Designing a minibinder against a Bacillaceae helix-turn-helix protein

The target is a helix-turn-helix domain-containing protein from Bacillaceae.

Target sequence: MNLEHIQGMISNNLKMLRQRHKLSLDDVANMSGVSKSLIRQIEKEESNPTITTLWKIANGLKIPFSSLIQYDMPDTEIVRKNNIAPLKDAHNLYRLYPSFSYEDHKPFEMYMVELDPGALMESGPHRAGTVECITVVSGNLTMKIENHRYTLQRGDSIKFSADRVHSYMNEDDEEIQLSMTIYYPS

Starting binder: SEREREAQALFELAVALPELRHAIREAARTLPGTLELYRAYRDAARAVDRSRRITDRRMDAVLRR

Computed backbone of the complex, before any changes:
Amino acid sequence: MNLEHIQGMISNNLKMLRQRHKLSLDDVANMSGVSKSLIRQIEKEESNPTITTLWKIANGLKIPFSSLIQYDMPDTEIVRKNNIAPLKDAHNLYRLYPSFSYEDHKPFEMYMVELDPGALMESGPHRAGTVECITVVSGNLTMKIENHRYTLQRGDSIKFSADRVHSYMNEDDEEIQLSMTIYYPS
Amino acid sequence: SEREREAQALFELAVALPELRHAIREAARTLPGTLELYRAYRDAARAVDRSRRITDRRMDAVLRR
Repeated sequence: MNLEHIQGMISNNLKMLRQRHKLSLDDVANMSGVSKSLIRQIEKEESNPTITTLWKIANGLKIPFSSLIQYDMPDTEIVRKNNIAPLKDAHNLYRLYPSFSYEDHKPFEMYMVELDPGALMESGPHRAGTVECITVVSGNLTMKIENHRYTLQRGDSIKFSADRVHSYMNEDDEEIQLSMTIYYPS
Repeated sequence: SEREREAQALFELAVALPELRHAIREAARTLPGTLELYRAYRDAARAVDRSRRITDRRMDAVLRR
């Protein structure tokens, strides 16, 4: 088993999680049954821990094992739309600006979206329990969710279960701007 | 163990996925049509995350013995 290539991530995550819970090295050792010396070596990247050792630490801290191997997210993060290269459909009628992209440790995604006149984007179903929230910033949005159509104007919001086929349409003559958030169940 | 090998394989996939996401977002600066690439990444990442949650549950059961 080879954890060498993510050793730095494990070190940083362990240190961050311990400090966030206000725990000493002794506290983690007592809670996990892993020696204080080994925990310190892991945090300093002086030891390459086994999967079993990481499980003991996660269980002792009562956190998911996967938390030790995910990139840490800062407490506060600002994303500037002007610094985002949009993800465009083939005809450049639908532009997705990832404010917070999908990442497997986050329960949500958030985007700014631009739809030019004539834009049509169909989205396949997301997993069960997924919720999608849209607020229209400007323009007039037409949505189809299964067999139902909804129209939204500036300032309107819609929340729907996103585990079904849905589509976004600009049937008007002005650009639409909207904010989109997708929330996933744990 | 078998469980540890499963976890290692999933970890390697989970590490590679952010690099793919980054490459797709960089490609968006010059290539059209990158939205579908991003959606494919997102589907793959969701599948890996689902598998990792299953592995976490299995390992927790083993360690509690």

Every structure below, and every gain, loss or tie, is a computational estimate rather than a measurement.

(1) A7I is predicted to be harmless, leaving the starting design as the running best. In the binder's first helix, Ala7 already rests against the target's Ile51, and the larger isoleucine finds no additional partner. The binder shifts, bringing its Ala14 onto the target's Phe65 and drawing its Arg25 away from the target's Pro98 and Ser101.

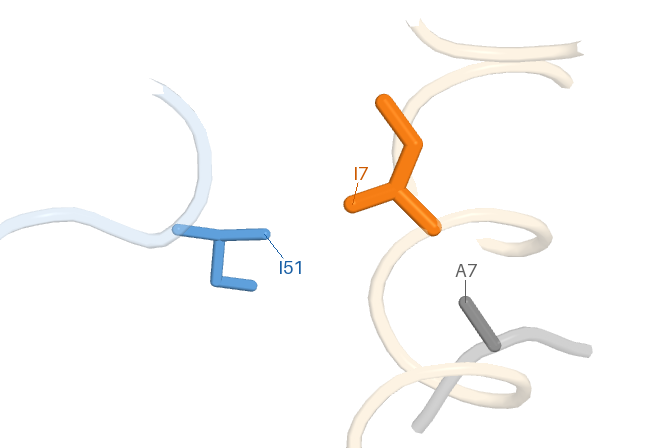
A7I beside the target's Ile51, with the old side chain in gray, the new one in orange and target residues in blue. These views use one predicted model apiece and draw its polar contacts as dashes; the description keeps to bonds found in a majority of the models.

(2) V15E scores level with the running best and is dropped. Val15, in the first helix, lies against the target's Ile6, whereas glutamate hydrogen-bonds to the target's His5 in a shifted pose. The polar contact may make up for the lost hydrophobic one.

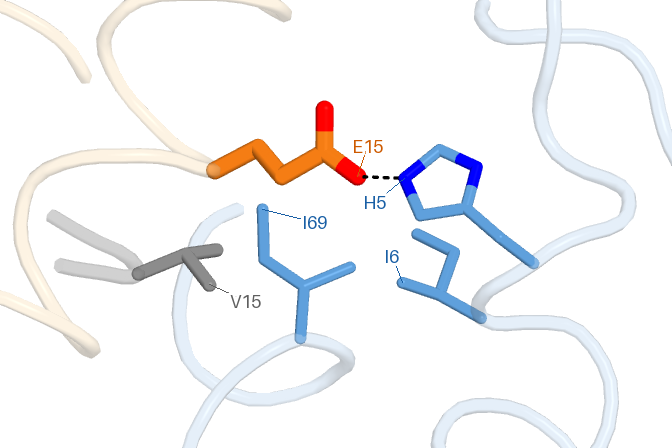
V15E with the target's His5, Ile6 and Ile69.

(3) R53E brings no predicted change and is not kept. Arg53, in the binder's second helix, sits near the target's Arg127, positive charge beside positive charge. Glutamate removes that repulsion but finds no lasting partner as the pose shifts.

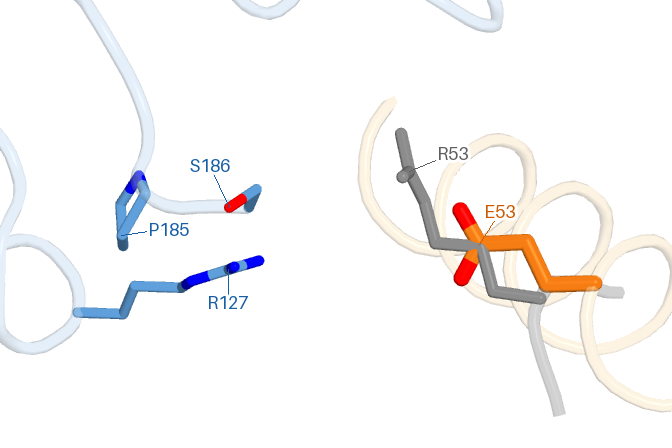
R53E with the target's Arg127, Pro185 and Ser186.

(4) I24L/L35D is also predicted to be neutral, so the running best stands. The binder's position 24 contributes little contact either way. Leu35, at the start of the second helix, nestles among the target's Leu87, Tyr94, Leu96 and neighbors, with a backbone hydrogen bond to Lys88. Aspartate only grazes Leu87, so that extensive packing appears dispensable here.

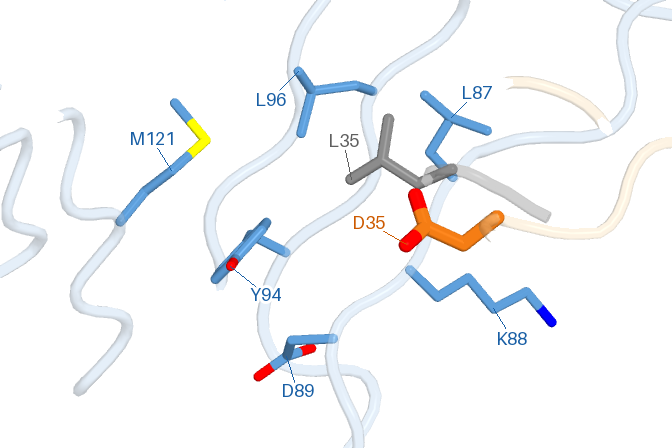
L35D with the target's Leu87, Lys88, Tyr94 and Leu96.

(5) F11K is a large predicted loss and is rejected. Phe11 extends from the first helix onto the target's Ile6 and Ile69, while the lysine variant cannot be placed reliably on the target. A charged side chain is probably a poor replacement for an aromatic ring on this hydrophobic surface.

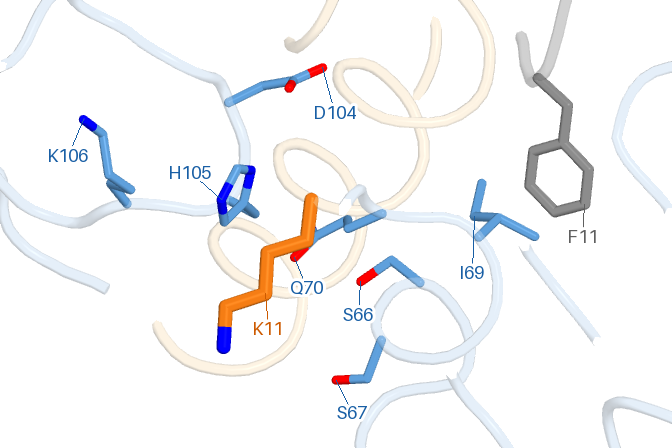
F11K overlaid on the earlier pose, with target residues including Ser66, Ile69 and Asp104.

(6) E12P/L35I is predicted to weaken binding and is discarded. The binder's Glu12 has no stable target contact, Leu35 has the packing described above, and the variant's binding mode is uncertain. Proline in the middle of a helix disrupts backbone hydrogen bonding, making it the likelier culprit, though the pair is not separated.

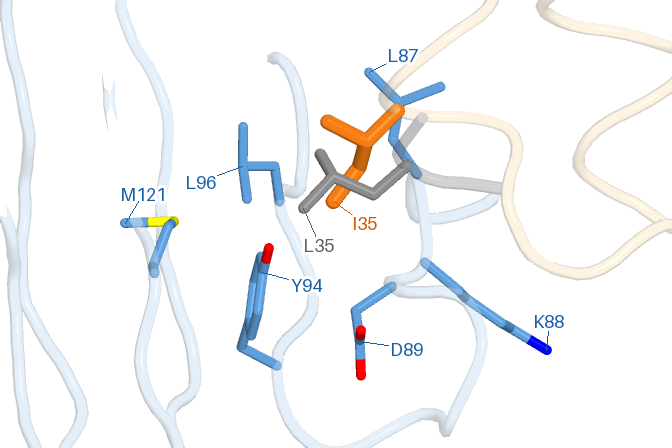
L35I with the target's Leu87, Lys88, Tyr94 and Leu96.

(7) F11Q/R25A scores far below the running best, which stays. The variant removes both the binder's Phe11 ring and its Arg25, which touches the target's Pro98 and hydrogen-bonds to Ser101. No reliable pose emerges. The result fits a need for hydrophobic bulk at position 11, although R25A may contribute.

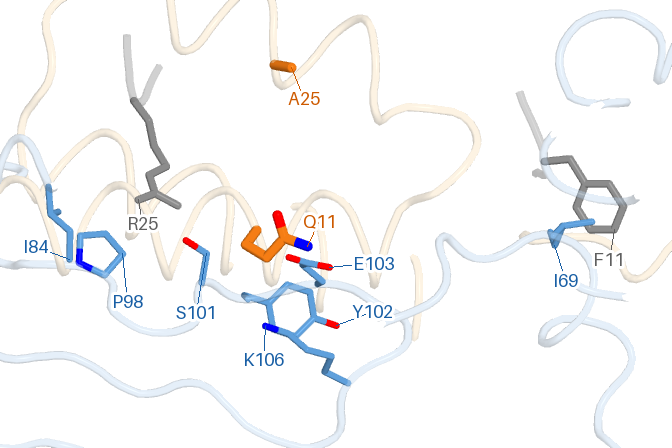
F11Q/R25A overlaid on the earlier pose, with target residues including Ile69, Pro98 and Ser101.

(8) A14R/R29W is predicted to diminish binding sharply and is rejected. Both positions are in the first helix, where Ala14 just brushes the target's Asp104 and Arg29 its Asn83 and Ala85. Those faint contacts do not explain the loss, and the variant has no trustworthy pose to inspect.

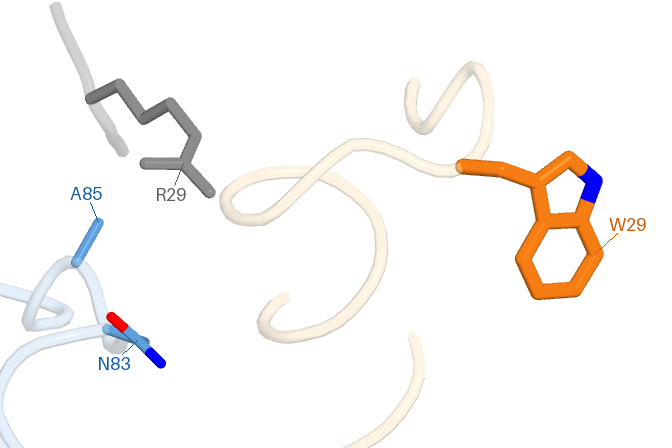
R29W overlaid on the earlier pose, with the target's Asn83 and Ala85.

(9) Y41R/M59F ties with the running best and is left behind. In the second helix, Tyr41 leans on the target's Tyr102 and hydrogen-bonds to its backbone, while arginine keeps neither contact. Phenylalanine extends Met59's contact with the target's Trp55 to Ile51 and Phe65. The two effects may cancel.

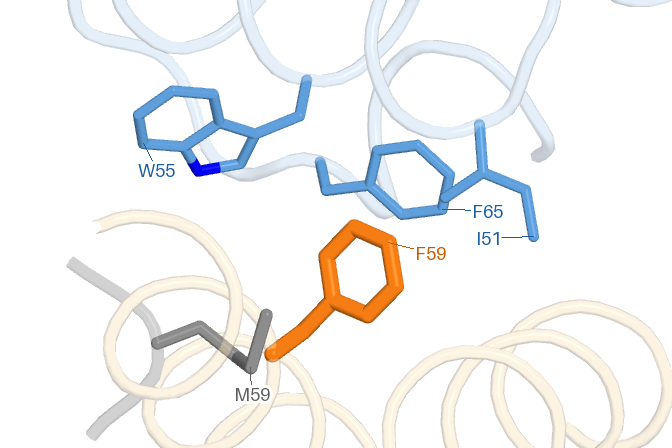
M59F with the target's Ile51, Trp55 and Phe65.

(10) L35P/L63M is a predicted gain and becomes the running best. Proline keeps only the target's Leu87 from Leu35's partners, but a helix start accommodates proline well. Near the other end of that helix, methionine retains Leu63's contact with the target's Trp55 and adds Thr52. The pose also shifts, putting the binder's Val15 against the target's Ile69. Neither substitution can be credited alone.

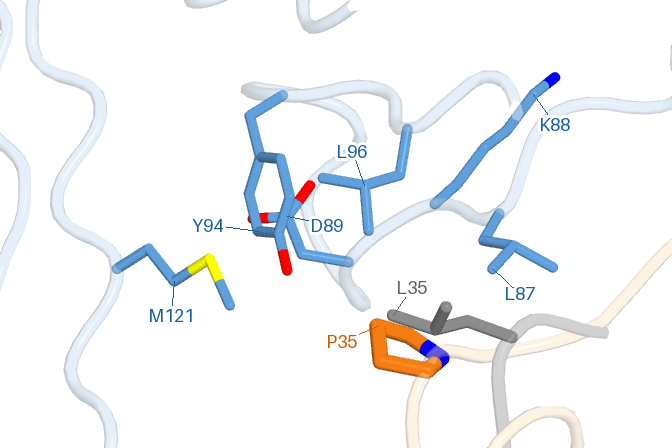
L35P with the target's Leu87, Lys88, Tyr94 and Leu96.

(11) E19A/R21G is predicted to be harmful and is not kept. In the running best, the binder's Glu19 touches the target's Met1 and hydrogen-bonds to Tyr71. The binder's Arg21 hydrogen-bonds to the target's Tyr102 backbone and forms a salt bridge with Glu103. The small replacements lose all of this, and glycine may also loosen the first helix.

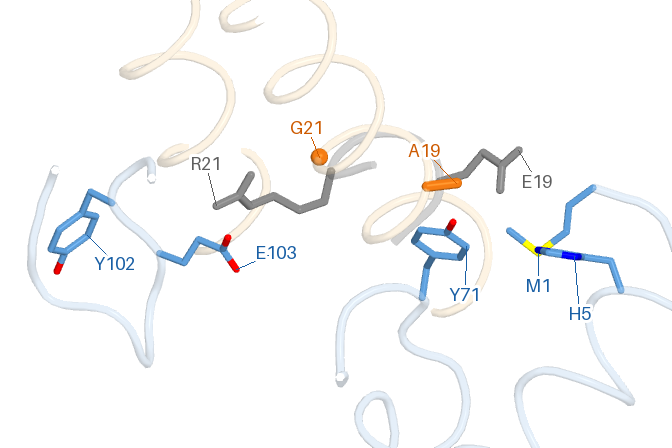
E19A/R21G with the target's Met1, Tyr71, Tyr102 and Glu103.

(12) P18A is predicted to strengthen binding and is carried forward. Pro18 touches the target's Ile69 and Tyr71, and alanine keeps only Ile69. Elsewhere, the binder's Arg52 trades a salt bridge with the target's Asp104 for a hydrogen bond to the Ser66 backbone. The contacts offer no clear explanation, but removing a proline may let the first helix adopt a better shape.

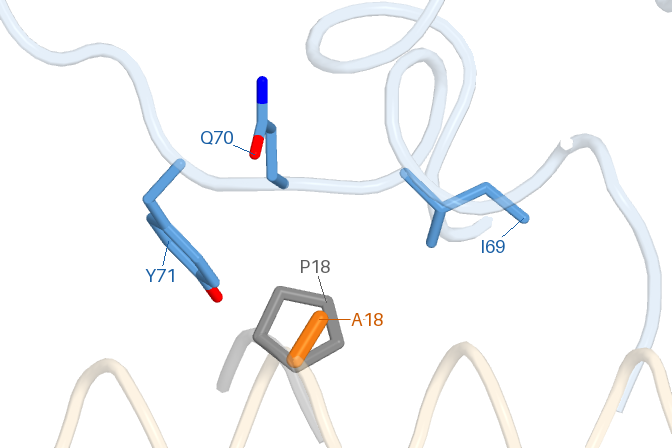
P18A with the target's Ile69, Gln70 and Tyr71.

(13) A14L/P35I scores above the running best and replaces it. The binder's Ala14 hardly reaches the target's Ile69, whereas leucine settles against Phe65, Ser66 and Ile69. At position 35, isoleucine exchanges proline's contact with the target's Leu87 for one with Leu96. Fuller hydrophobic packing at position 14 is a plausible cause, though the substitutions arrive together.

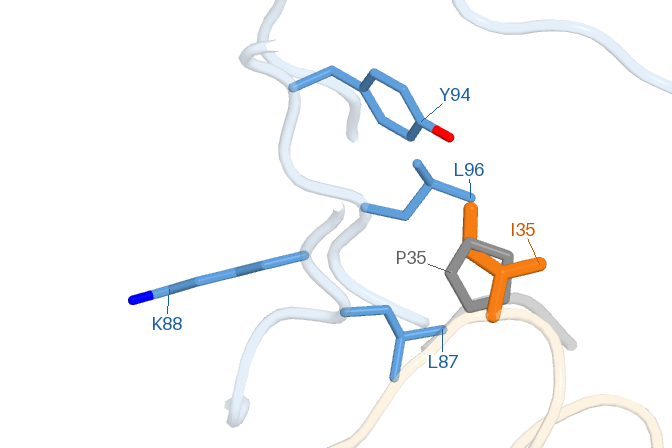
P35I with the target's Leu87, Lys88, Tyr94 and Leu96.

(14) R46F is predicted to weaken binding severely and is rejected. Arg46, midway along the second helix, rests on the target's Tyr102 near the positively charged Arg127. Phenylalanine contacts both, plus Tyr184, but the binder moves. Its Leu14 leaves the target's Phe65 and Ser66, and its Ala18 leaves Ile69. The local gain seems to cost packing elsewhere.

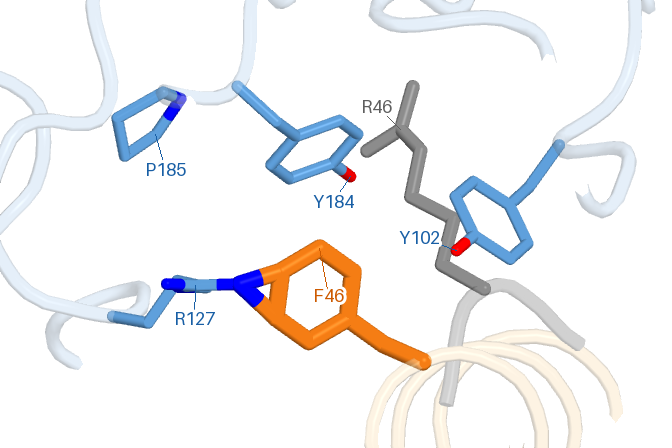
R46F with the target's Tyr102, Arg127 and Tyr184.

(15) I35M gives a large predicted loss, so Ile35 stays. Methionine keeps isoleucine's contact with the target's Leu96 and adds Leu87, Tyr94 and a backbone hydrogen bond to Lys88. Meanwhile the binder's Ala18 loses the target's Ile69, and its Arg42 and Arg52 lose hydrogen bonds to the target's Tyr184 and Ser66, respectively. These distant losses may matter, but the contacts do not clearly account for so large a drop.

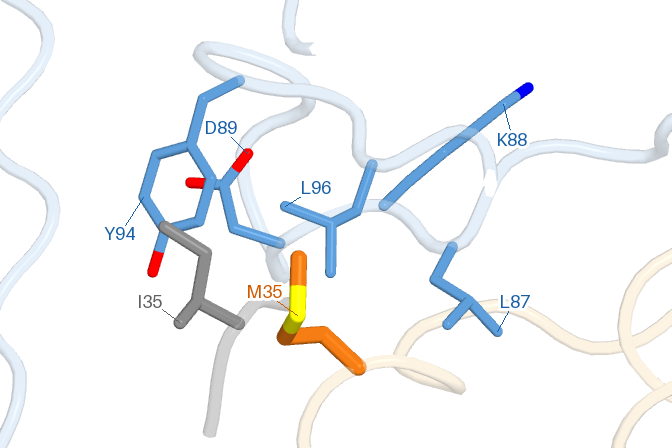
I35M with the target's Leu87, Lys88, Tyr94 and Leu96.

(16) A45S/D49Q scores below the running best and is dropped. In the second helix, serine loses Ala45's faint contact with the target's Tyr102. Glutamine removes Asp49's like-charge pairing with the target's Asp104, but also most of that contact. The binder's Arg21 loses its hydrogen bond to the target's Tyr102 backbone, which may outweigh any electrostatic relief.

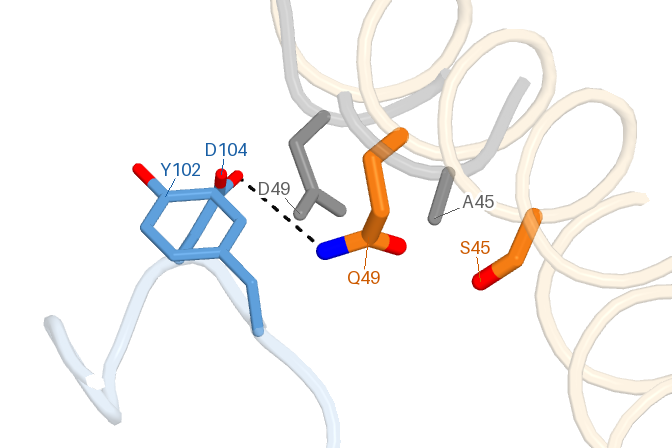
A45S/D49Q with the target's Tyr102 and Asp104.

(17) A7I/A47S is predicted to be harmless but is not adopted. Isoleucine firms up Ala7's now marginal contact with the target's Ile51, while the binder's Gln8 loses Ile51 and its Phe11 and Ala18 lose the target's Ile69. The binder's position 47 has no steady partner before or after. Extra bulk at position 7 again brings no net benefit.

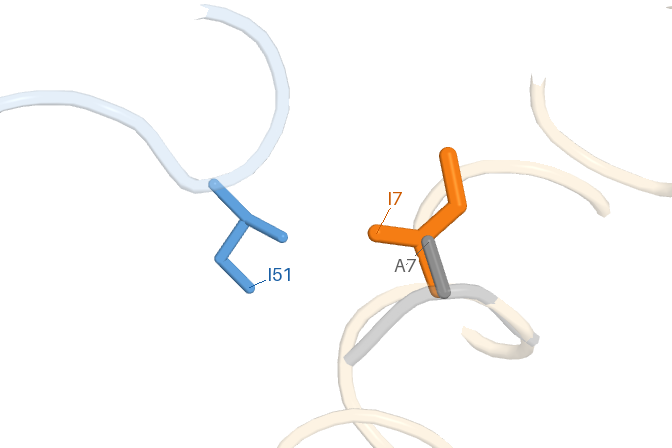
A7I with the target's Ile51.

(18) A27L/A47S leaves predicted binding about the same and is not kept. Neither binder position makes a lasting target contact with its old or new side chain, which probably explains the tie, even though the binder's Phe11 slips off the target's Ile6.

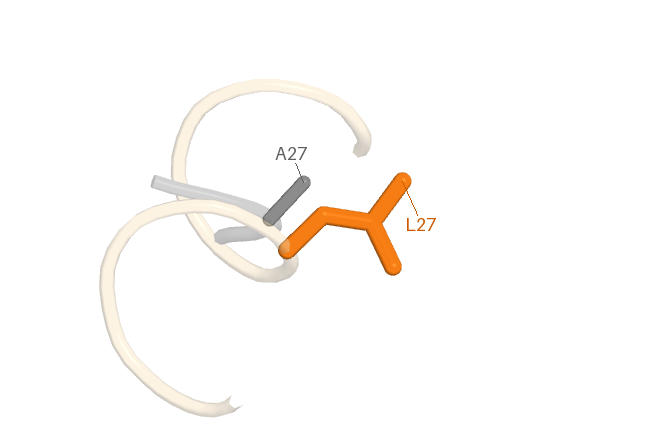
A27L, with no target residue close enough to be drawn.

The best design overall is variant 13, which carries A14L/P18A/L35I/L63M relative to the start. It scores far above the starting design, and its interface is predicted with confidence.

Final binder: SEREREAQALFELLVALAELRHAIREAARTLPGTIELYRAYRDAARAVDRSRRITDRRMDAVMRR

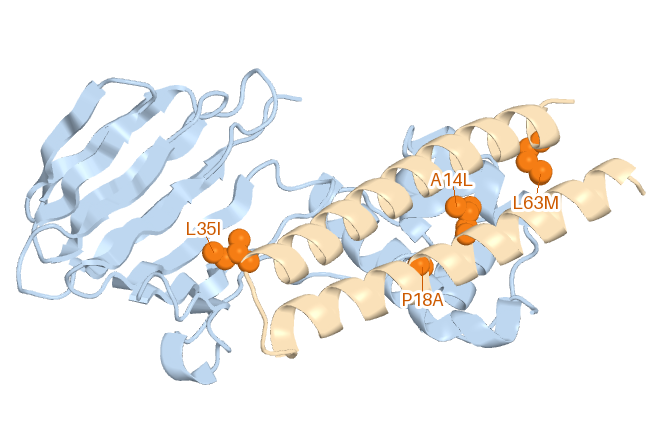
The final complex, with the target in pale blue, the binder in pale orange and the side chains that differ from the start as orange spheres.

The predictions favor hydrophobic coverage of the target's Leu3, Ile6, Ile51, Phe65 and Ile69. The binder's Phe11 touches all of these in the final model, with Leu14 and Ala18 alongside, so keep an aromatic ring at 11, leucine at 14 and alanine rather than proline at 18. The binder's Met59 and Met63 continue the packing onto the target's Thr52 and Trp55 and their hydrophobic neighbors.

Around the target's Tyr102, the models favor arginines. The binder's Arg21 pairs with the target's Glu103, its Arg42 pairs with Glu109, and its Arg46 rests on Tyr102 itself. The binder's Tyr38, Arg42 and Asp56 look important from their contacts, but no variant tests them. Position 35 depends on context: aspartate is tolerated in the starting design, yet isoleucine scores far above methionine in the final one.

The predictions argue against charged or polar residues at binder position 11, phenylalanine at 46 and, less certainly, proline at 12 or glycine at 21. They give no reward for simply removing a like-charge pair, and added local contacts can accompany a large predicted loss when the rest of the interface loosens.